The starting design was a 75-residue minibinder that laid two helices against uracil-DNA glycosylase from Staphylococcus.

Target sequence: MRYPNDILRLVKQRSKNFDLEGLVEGSGDKEANIMFIGEAPGVNEIKTNVPFSGKSGLILNEKLNDVGLKRENIFISSIVRSRPYNSKNKNRKPNKKEIFAQAPLIDWEIKKVDPRIIVTLGKTSYERITGLSKNLSDCHGKKIITKIVVLDNNYNNYTRSEKEYVVFPFYHPASVFYNSSLKKLYLKIGKIYLDISNFKYKYNVCKSFLLR

Starting binder sequence: GKGGPLTEEDKEDLEDARMYQVMTKMRIAEIKQQIEEARARGGKDAKFEMDILKVQLLFALFLLMPDQQIEKDLL

Computed backbone of the complex, before any changes:
């Protein structure tokens, strides 16, 4: 993606005093209908210049193929495009000031790709895109139709987009597949994702047949 | 059990996890059928409907866990 020079200069200037490394470009179909938006790049993404190119990215790619979505037919990016690191040079979460500093890039990119569907990967992306403060466990996998949070025309203040998007908040793939407490996660997520009234009835019928 | 760490709460959580796995498998089959119905119907909105369903299918696949892993986590 060829980013505007004025946006790149603004983001560089706003980011200069933070522990941020590199700049990972969004990748995929620049006219994709589905855009996946993560939190921030890690060490692997900085080396490859490709979003989600580490272990969690490989798992994501496999699941995309299973559902008939190919990486070249979607667009993948992140809220923060530079790797946040700590004093031990480990990956860390970006803070609010870093997210604000880098927001012109993701906001421009969403507008340029013009997707109808946004999938947020992790709490940071969910909160930045939707502006909601509800626990991600209460909305994971649920369809939300909303105007998203964007910077205004001067890139100074958060406002709402002109159009609505279909937003699907997901937990980050790493937290789902590597969490040793998967039992508790599935119980919590399953209740939120499934239509409990409809699935409870179907489950009771299915359980009766299966237990015979 | 016989003095193991497995509590009554653990047994209930395991049964609930198995219940949600069954429900997840049922939901996956339902979504796959809805994708084929949207494909057969066609029209200008068919691609958008299928894309929504594919994202929902993706979520359901992330929830799916092998039955052996459920038993291993219990024991």
């Amino acid at each position: 993606m060829r980013y505007p020079n004025d946006i790149l200069r603004l983001v560089k200037q706003r980011s200069k005093n933070f522990d941020l490394e590199g700049l990972v470009e969004g990748s995929g179909d620049k006219e994709a209908n589905i855009m996946f938006i993560g939190e921030a790049p890690g060490v692997n993404e900085i080396k490859t210049n490709v979003p989600f190119s580490g272990k969690s990215g490989l798992i994501l790619n496999e699941k995309l193929n299973d559902v008939g979505l190919k990486r070249e037919n979607i667009f993948i990016s992140s809220i923060v495009r530079s790797r946040p690191y700590n004093s031990k040079n480990k990956n860390r979460k970006p803070n609010k000031k870093e997210i604000f500093a880098q927001a012109p890039l993701i906001d421009w990119e969403i507008k340029k790709v013009d997707p109808r569907i946004i999938v947020t990967l992790g709490k940071t992306s969910y909160e930045r895109i939707t502006g909601l403060s509800k626990n991600l466990s209460d909305c994971h996998g649920k369809k939300i139709i909303t105007k998203i949070v964007v910077l205004d025309n001067n890139y100074n203040n958060y406002t709402r987009s002109e159009k609505e998007y279909v937003v699907f908040p997901f937990y980050h793939p790493a937290s789902v597949f590597y969490n040793s407490s998967l039992k508790k996660l599935y119980l919590k997520i399953g209740k939120i994702y499934l239509d409990i009234s409809n699935f409870k009835y179907k489950y009771n019928v299915c359980k009766s047949f299966l237990l015979r | 059990g016989k003095g193991g760490p497995l509590t009554e709460e653990d047994k209930e959580d395991l049964e609930d996890a198995r219940m949600y796995q069954v429900m997840t498998k049922m939901r996956i089959a339902e979504i796959k059928q809805q994708i084929e119905e949207a494909r057969a119907r066609g029209g200008k909105d068919a691609k958008f409907e299928m894309d929504i369903l594919k994202v929902q299918l993706l979520f359901a696949l992330f929830l799916l866990m092998p039955d052996q892993q459920i038993e291993k986590d219990l024991l």

The binder's first helix ran along target helices, its acidic residues pairing with K183, K202 and K207. Its second helix set V55, L58, F59 and F62 against a largely hydrophobic surface that included the target's I34, F36, L60, F168 and F170. Every structure and binding outcome described here came from a predictive model, and none was measured.

## Candidate 1: F59Y

The substitution F59Y, on the binder's second helix, was predicted to improve binding. Phenylalanine had rested against the target's H140, G141, F170, I189 and Y193. Tyrosine kept that packing, apart from I189, and added hydrogen bonds to H140 and the backbone of Y171. Its hydroxyl probably satisfied polar groups that a bare ring could not. This became the working design.

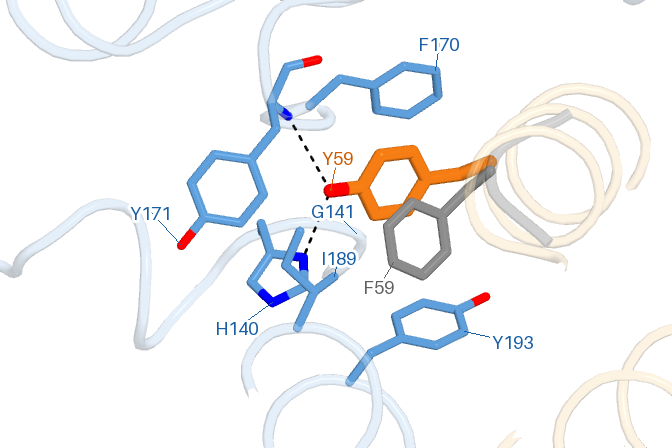
F59Y is shown near target H140, F170, Y171 and Y193, with the old side chain gray, the new one orange and target residues blue. Throughout, dashed lines are the polar contacts of just the one model drawn; some don't hold up in repeat predictions, and the text doesn't count them.

## Candidate 2: P66A

P66A, further along that helix, was predicted to improve binding. Proline had made no consistent contact, whereas alanine lay against the target's Y186. Nearby, binder M65 left Y186, and the first helix adjusted its contacts around target K183, K184 and L187. Proline lacks the backbone NH used in helical hydrogen bonding, so alanine may have let the helix settle more comfortably. The working design now carried F59Y/P66A.

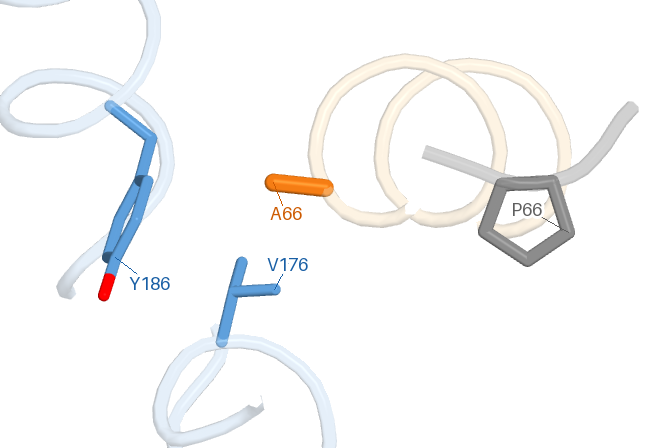
P66A is shown near target V176 and Y186, with the old binder laid onto the new pose.

## Candidate 3: M23D

With M23D, in the first helix, predicted binding stayed about the same. Methionine had touched the target's L194 and K202, while aspartate touched L194 and F199, and neighboring binder residues lost some packing. A charge beside such nonpolar partners might have been costly, and the contacts did not explain the tolerance. Methionine stayed.

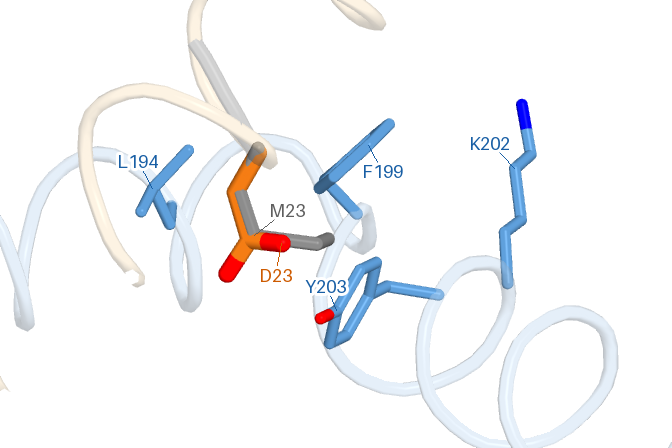
M23D is shown with target L194, F199, K202 and Y203.

## Candidate 4: L57F

L57F, in the second helix, was predicted to make little difference to binding. Both side chains leaned on the target's V67. The larger ring found no new partner, which probably explained the result, and leucine was retained.

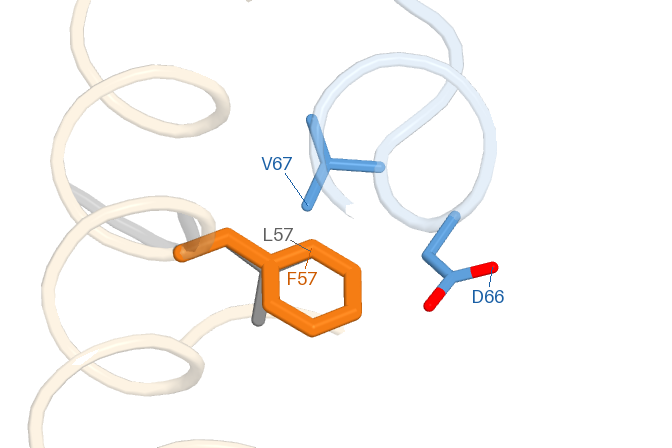
L57F is shown beside target D66 and V67.

## Candidate 5: E9Y

Early in the first helix, E9Y left predicted binding essentially unchanged. Glutamate had packed against the target's K184 and formed a salt bridge with it, while tyrosine only grazed that lysine. The bridge seemed dispensable, perhaps because binder D13 also paired with K184. The substitution was not kept.

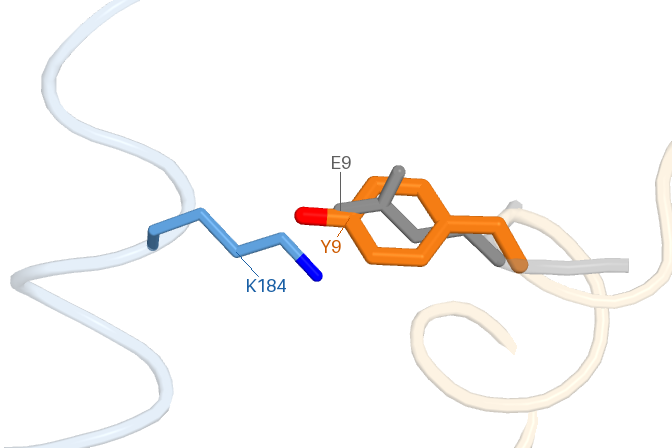
E9Y is shown next to target K184.

## Candidate 6: D16I

D16I was predicted neither to improve nor to impair binding appreciably. In the first helix, aspartate had hardly reached the target's L187. Isoleucine packed against it, and binder Y20 gained hydrogen bonds to the backbone of target L187 and K191. The hydrophobic match looked reasonable, yet the added contacts brought no evident benefit, and aspartate remained.

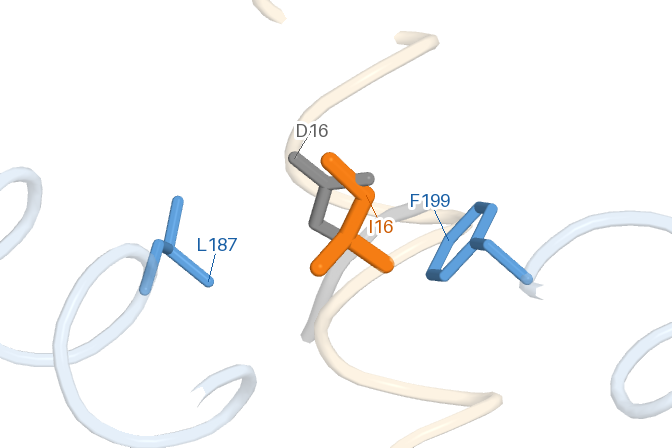
D16I is shown with target L187 and F199.

## Candidate 7: I52V

Predicted binding held steady with I52V, in the second helix. Isoleucine had met the target's F168, and valine met both F168 and I117, while the first helix lost a little packing. Either branched hydrophobic residue apparently suited these strands. The working design kept isoleucine.

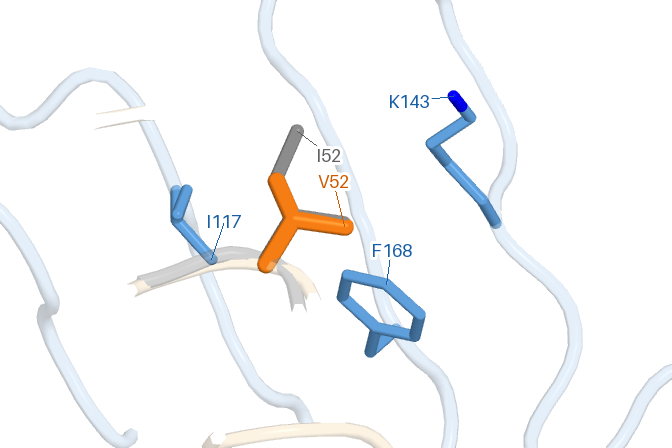
I52V is shown among target I117, K143 and F168.

## Candidate 8: Q56R

Q56R had no clear effect on predicted binding. Glutamine and arginine each lay against the target's F168 from the second helix. The new positive charge formed no salt bridge, so arginine probably just reproduced the old packing. It was set aside.

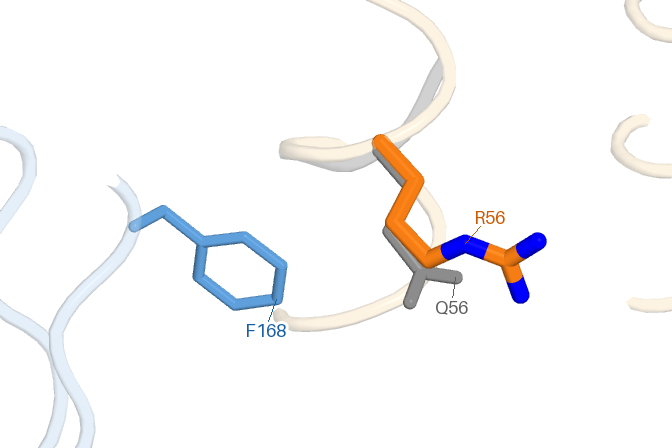
Q56R is shown against target F168.

## Candidate 9: Q69Y

Late in the second helix, Q69Y was predicted to leave binding much as it was. Glutamine had touched the target's F177, and tyrosine covered V176 as well. Meanwhile, binder D10 and D13 lost their salt bridges to target K183. Gains and losses may have canceled, or neither may have mattered much. Glutamine stayed.

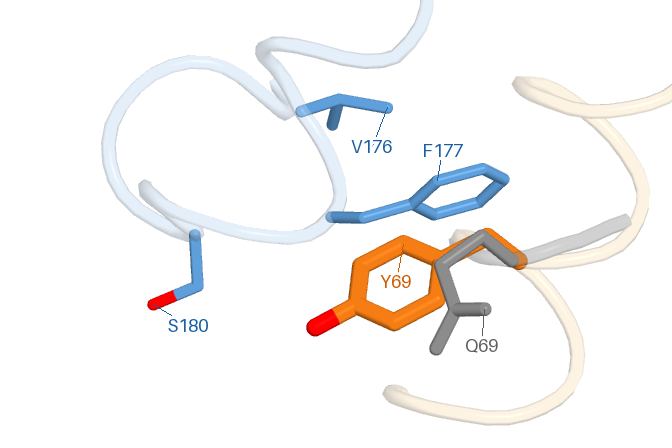
Q69Y is shown near target V176, F177 and S180.

## Candidate 10: D13E

For D13E, in the first helix, the model predicted no real change in binding. Aspartate had bridged the target's K183 and K184. The longer glutamate paired only with K183, still touching L187, and binder D10 lost its own bridge to K183. The exact pairing among these flexible lysines seemed unimportant, and the substitution was dropped.

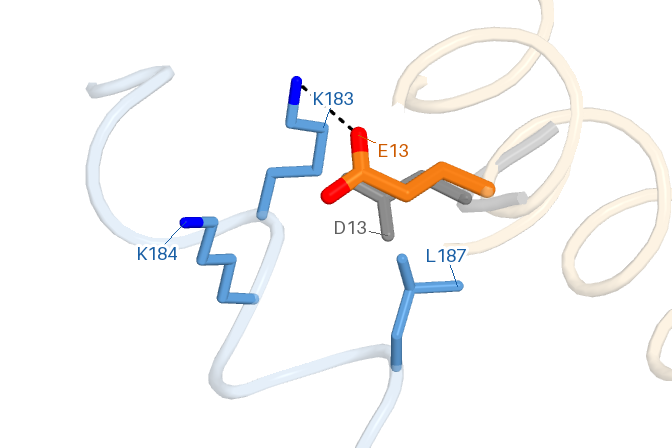
D13E is shown with target K183, K184 and L187.

## Candidate 11: Y59N

Y59N was predicted to bind about as well as the working design. Asparagine gave up tyrosine's packing on target H140, G141 and Y193 and its bond to the Y171 backbone, but still touched F170 and hydrogen-bonded to H140. Tyrosine and asparagine shared that bond, which phenylalanine lacked, suggesting it mattered more than the ring. New packing by binder I52 and A66 may also have compensated. Tyrosine was retained.

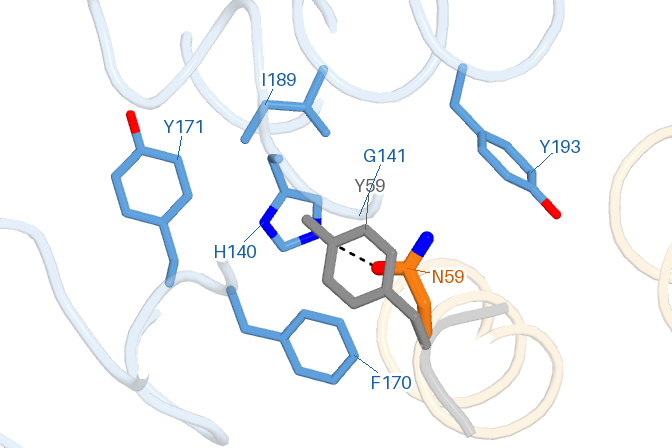
Y59N is shown near target H140, G141, F170, Y171 and Y193.

## Candidate 12: A29E

A29E, in the first helix, left predicted binding where it stood. Neither alanine nor glutamate made a lasting contact with the target, so the added charge presumably faced solvent. Alanine remained.

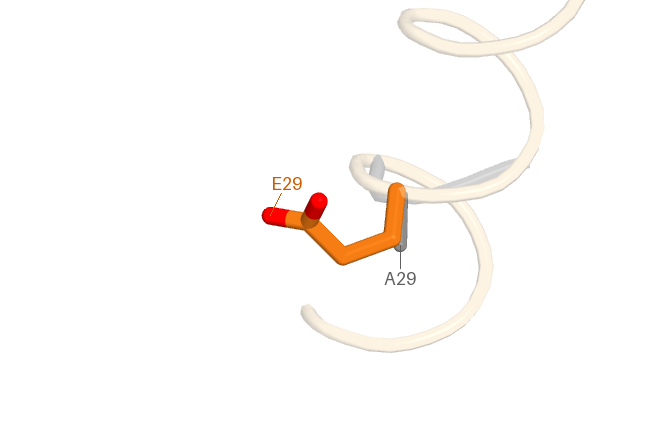
A29E is shown with no target residue close enough to be drawn.

## Candidate 13: Q69E

The prediction for Q69E was essentially unaltered binding. Glutamate, similar in shape to glutamine, rested on the same target residue, F177, and binder L74 picked up a contact with target K183. Having accepted an amide, a ring and an acid, this position appeared permissive. The working design did not change.

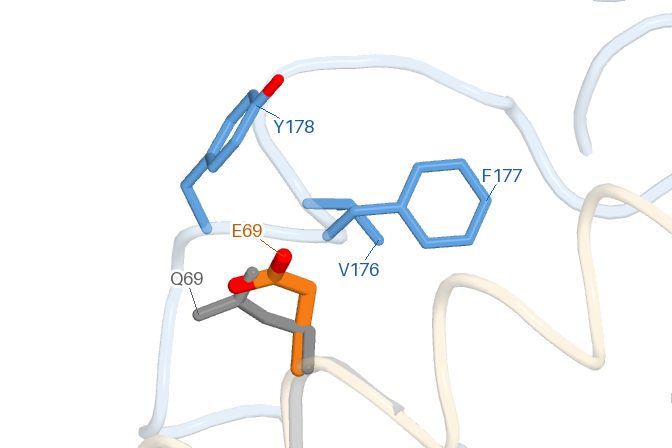
Q69E is shown beside target V176, F177 and Y178.

## Candidate 14: L58V

L58V, in the middle of the second helix, was predicted to leave binding about level. Leucine had nestled among the target's F36, K63, L64, V67 and F170. The shorter valine no longer reached either phenylalanine but kept the other partners. The pocket apparently tolerated incomplete filling, although leucine stayed in the working design.

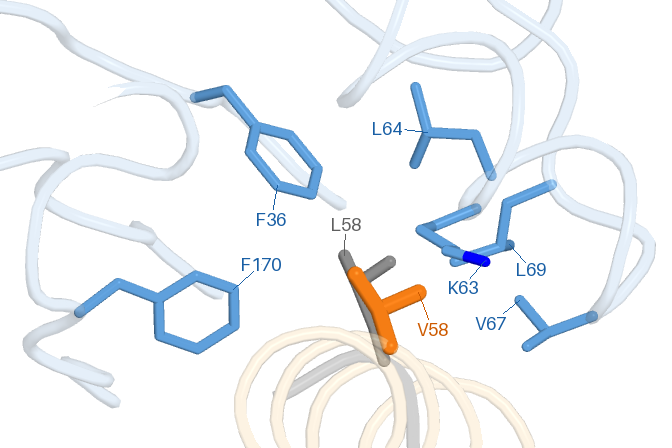
L58V is shown among target F36, K63, L64, V67 and F170.

## Candidate 15: F62L

One helical turn further on, F62L barely moved predicted binding. Phenylalanine had contacted the target's L60, K63, F170 and P173, and leucine kept all but L60. Hydrophobic bulk seemed sufficient here without an aromatic ring. The substitution was not carried forward.

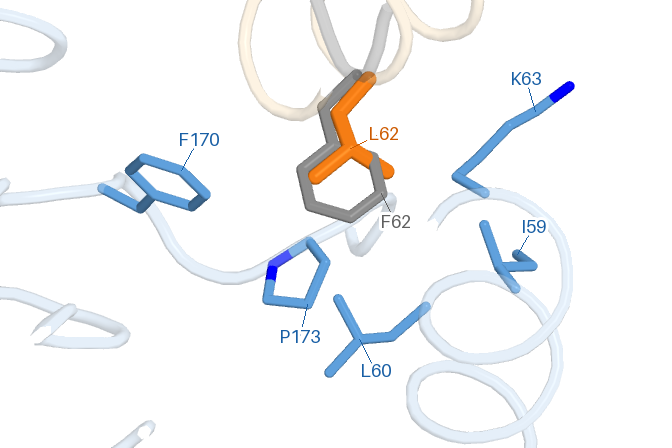
F62L is shown with target L60, K63, F170 and P173.

## Candidate 16: L58Y

L58Y was predicted to impair binding severely. The model could not place this binder with confidence, so there were no reliable new contacts to examine. Leucine had fitted between the target's F36, L64, V67 and F170, and the smaller valine had been accepted. Tyrosine was probably too large for that space, with a hydroxyl ill suited to its nonpolar lining. It was discarded.

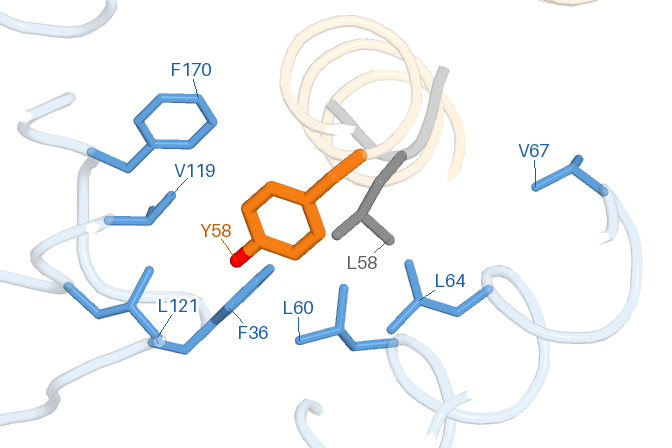
L58Y is shown near target F36, L60, L64, V67, V119 and F170.

## The design and its target

The best design overall was F59Y/P66A. It was predicted to bind far better than the starting design, with a confidently modelled interface.

Final binder sequence: GKGGPLTEEDKEDLEDARMYQVMTKMRIAEIKQQIEEARARGGKDAKFEMDILKVQLLYALFLLMADQQIEKDLL

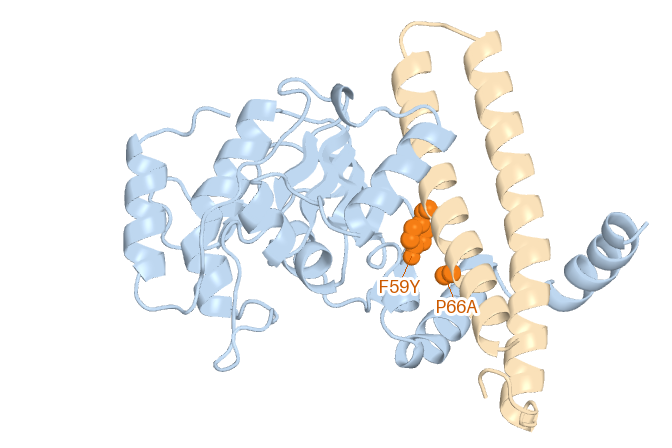
The final complex is shown with the target pale blue, the binder pale orange and the side chains that differ from the start as orange spheres.

The predictions favored a hydrophobic face on the binder's second helix, with V55, L58 and F62 covering the target surface around I34, F36, L60, V67 and F170. Binder V55 was never varied, position 58 accepted leucine or valine, and position 62 accepted phenylalanine or leucine. At binder position 59 they favored a hydrogen-bonding partner for target H140, either tyrosine or asparagine, and at 66, alanine against target Y186.

The binder's first helix added packing through Y20 and acidic partners for target K183 and K184, though the individual salt bridges that were disturbed appeared dispensable. Extra bulk or charge at binder positions 29, 56, 57 and 69 brought no predicted gain. What the predictions argued against was proline at binder position 66, a ring with no polar group at 59 and, above all, a large polar ring like tyrosine's in the hydrophobic pocket at 58.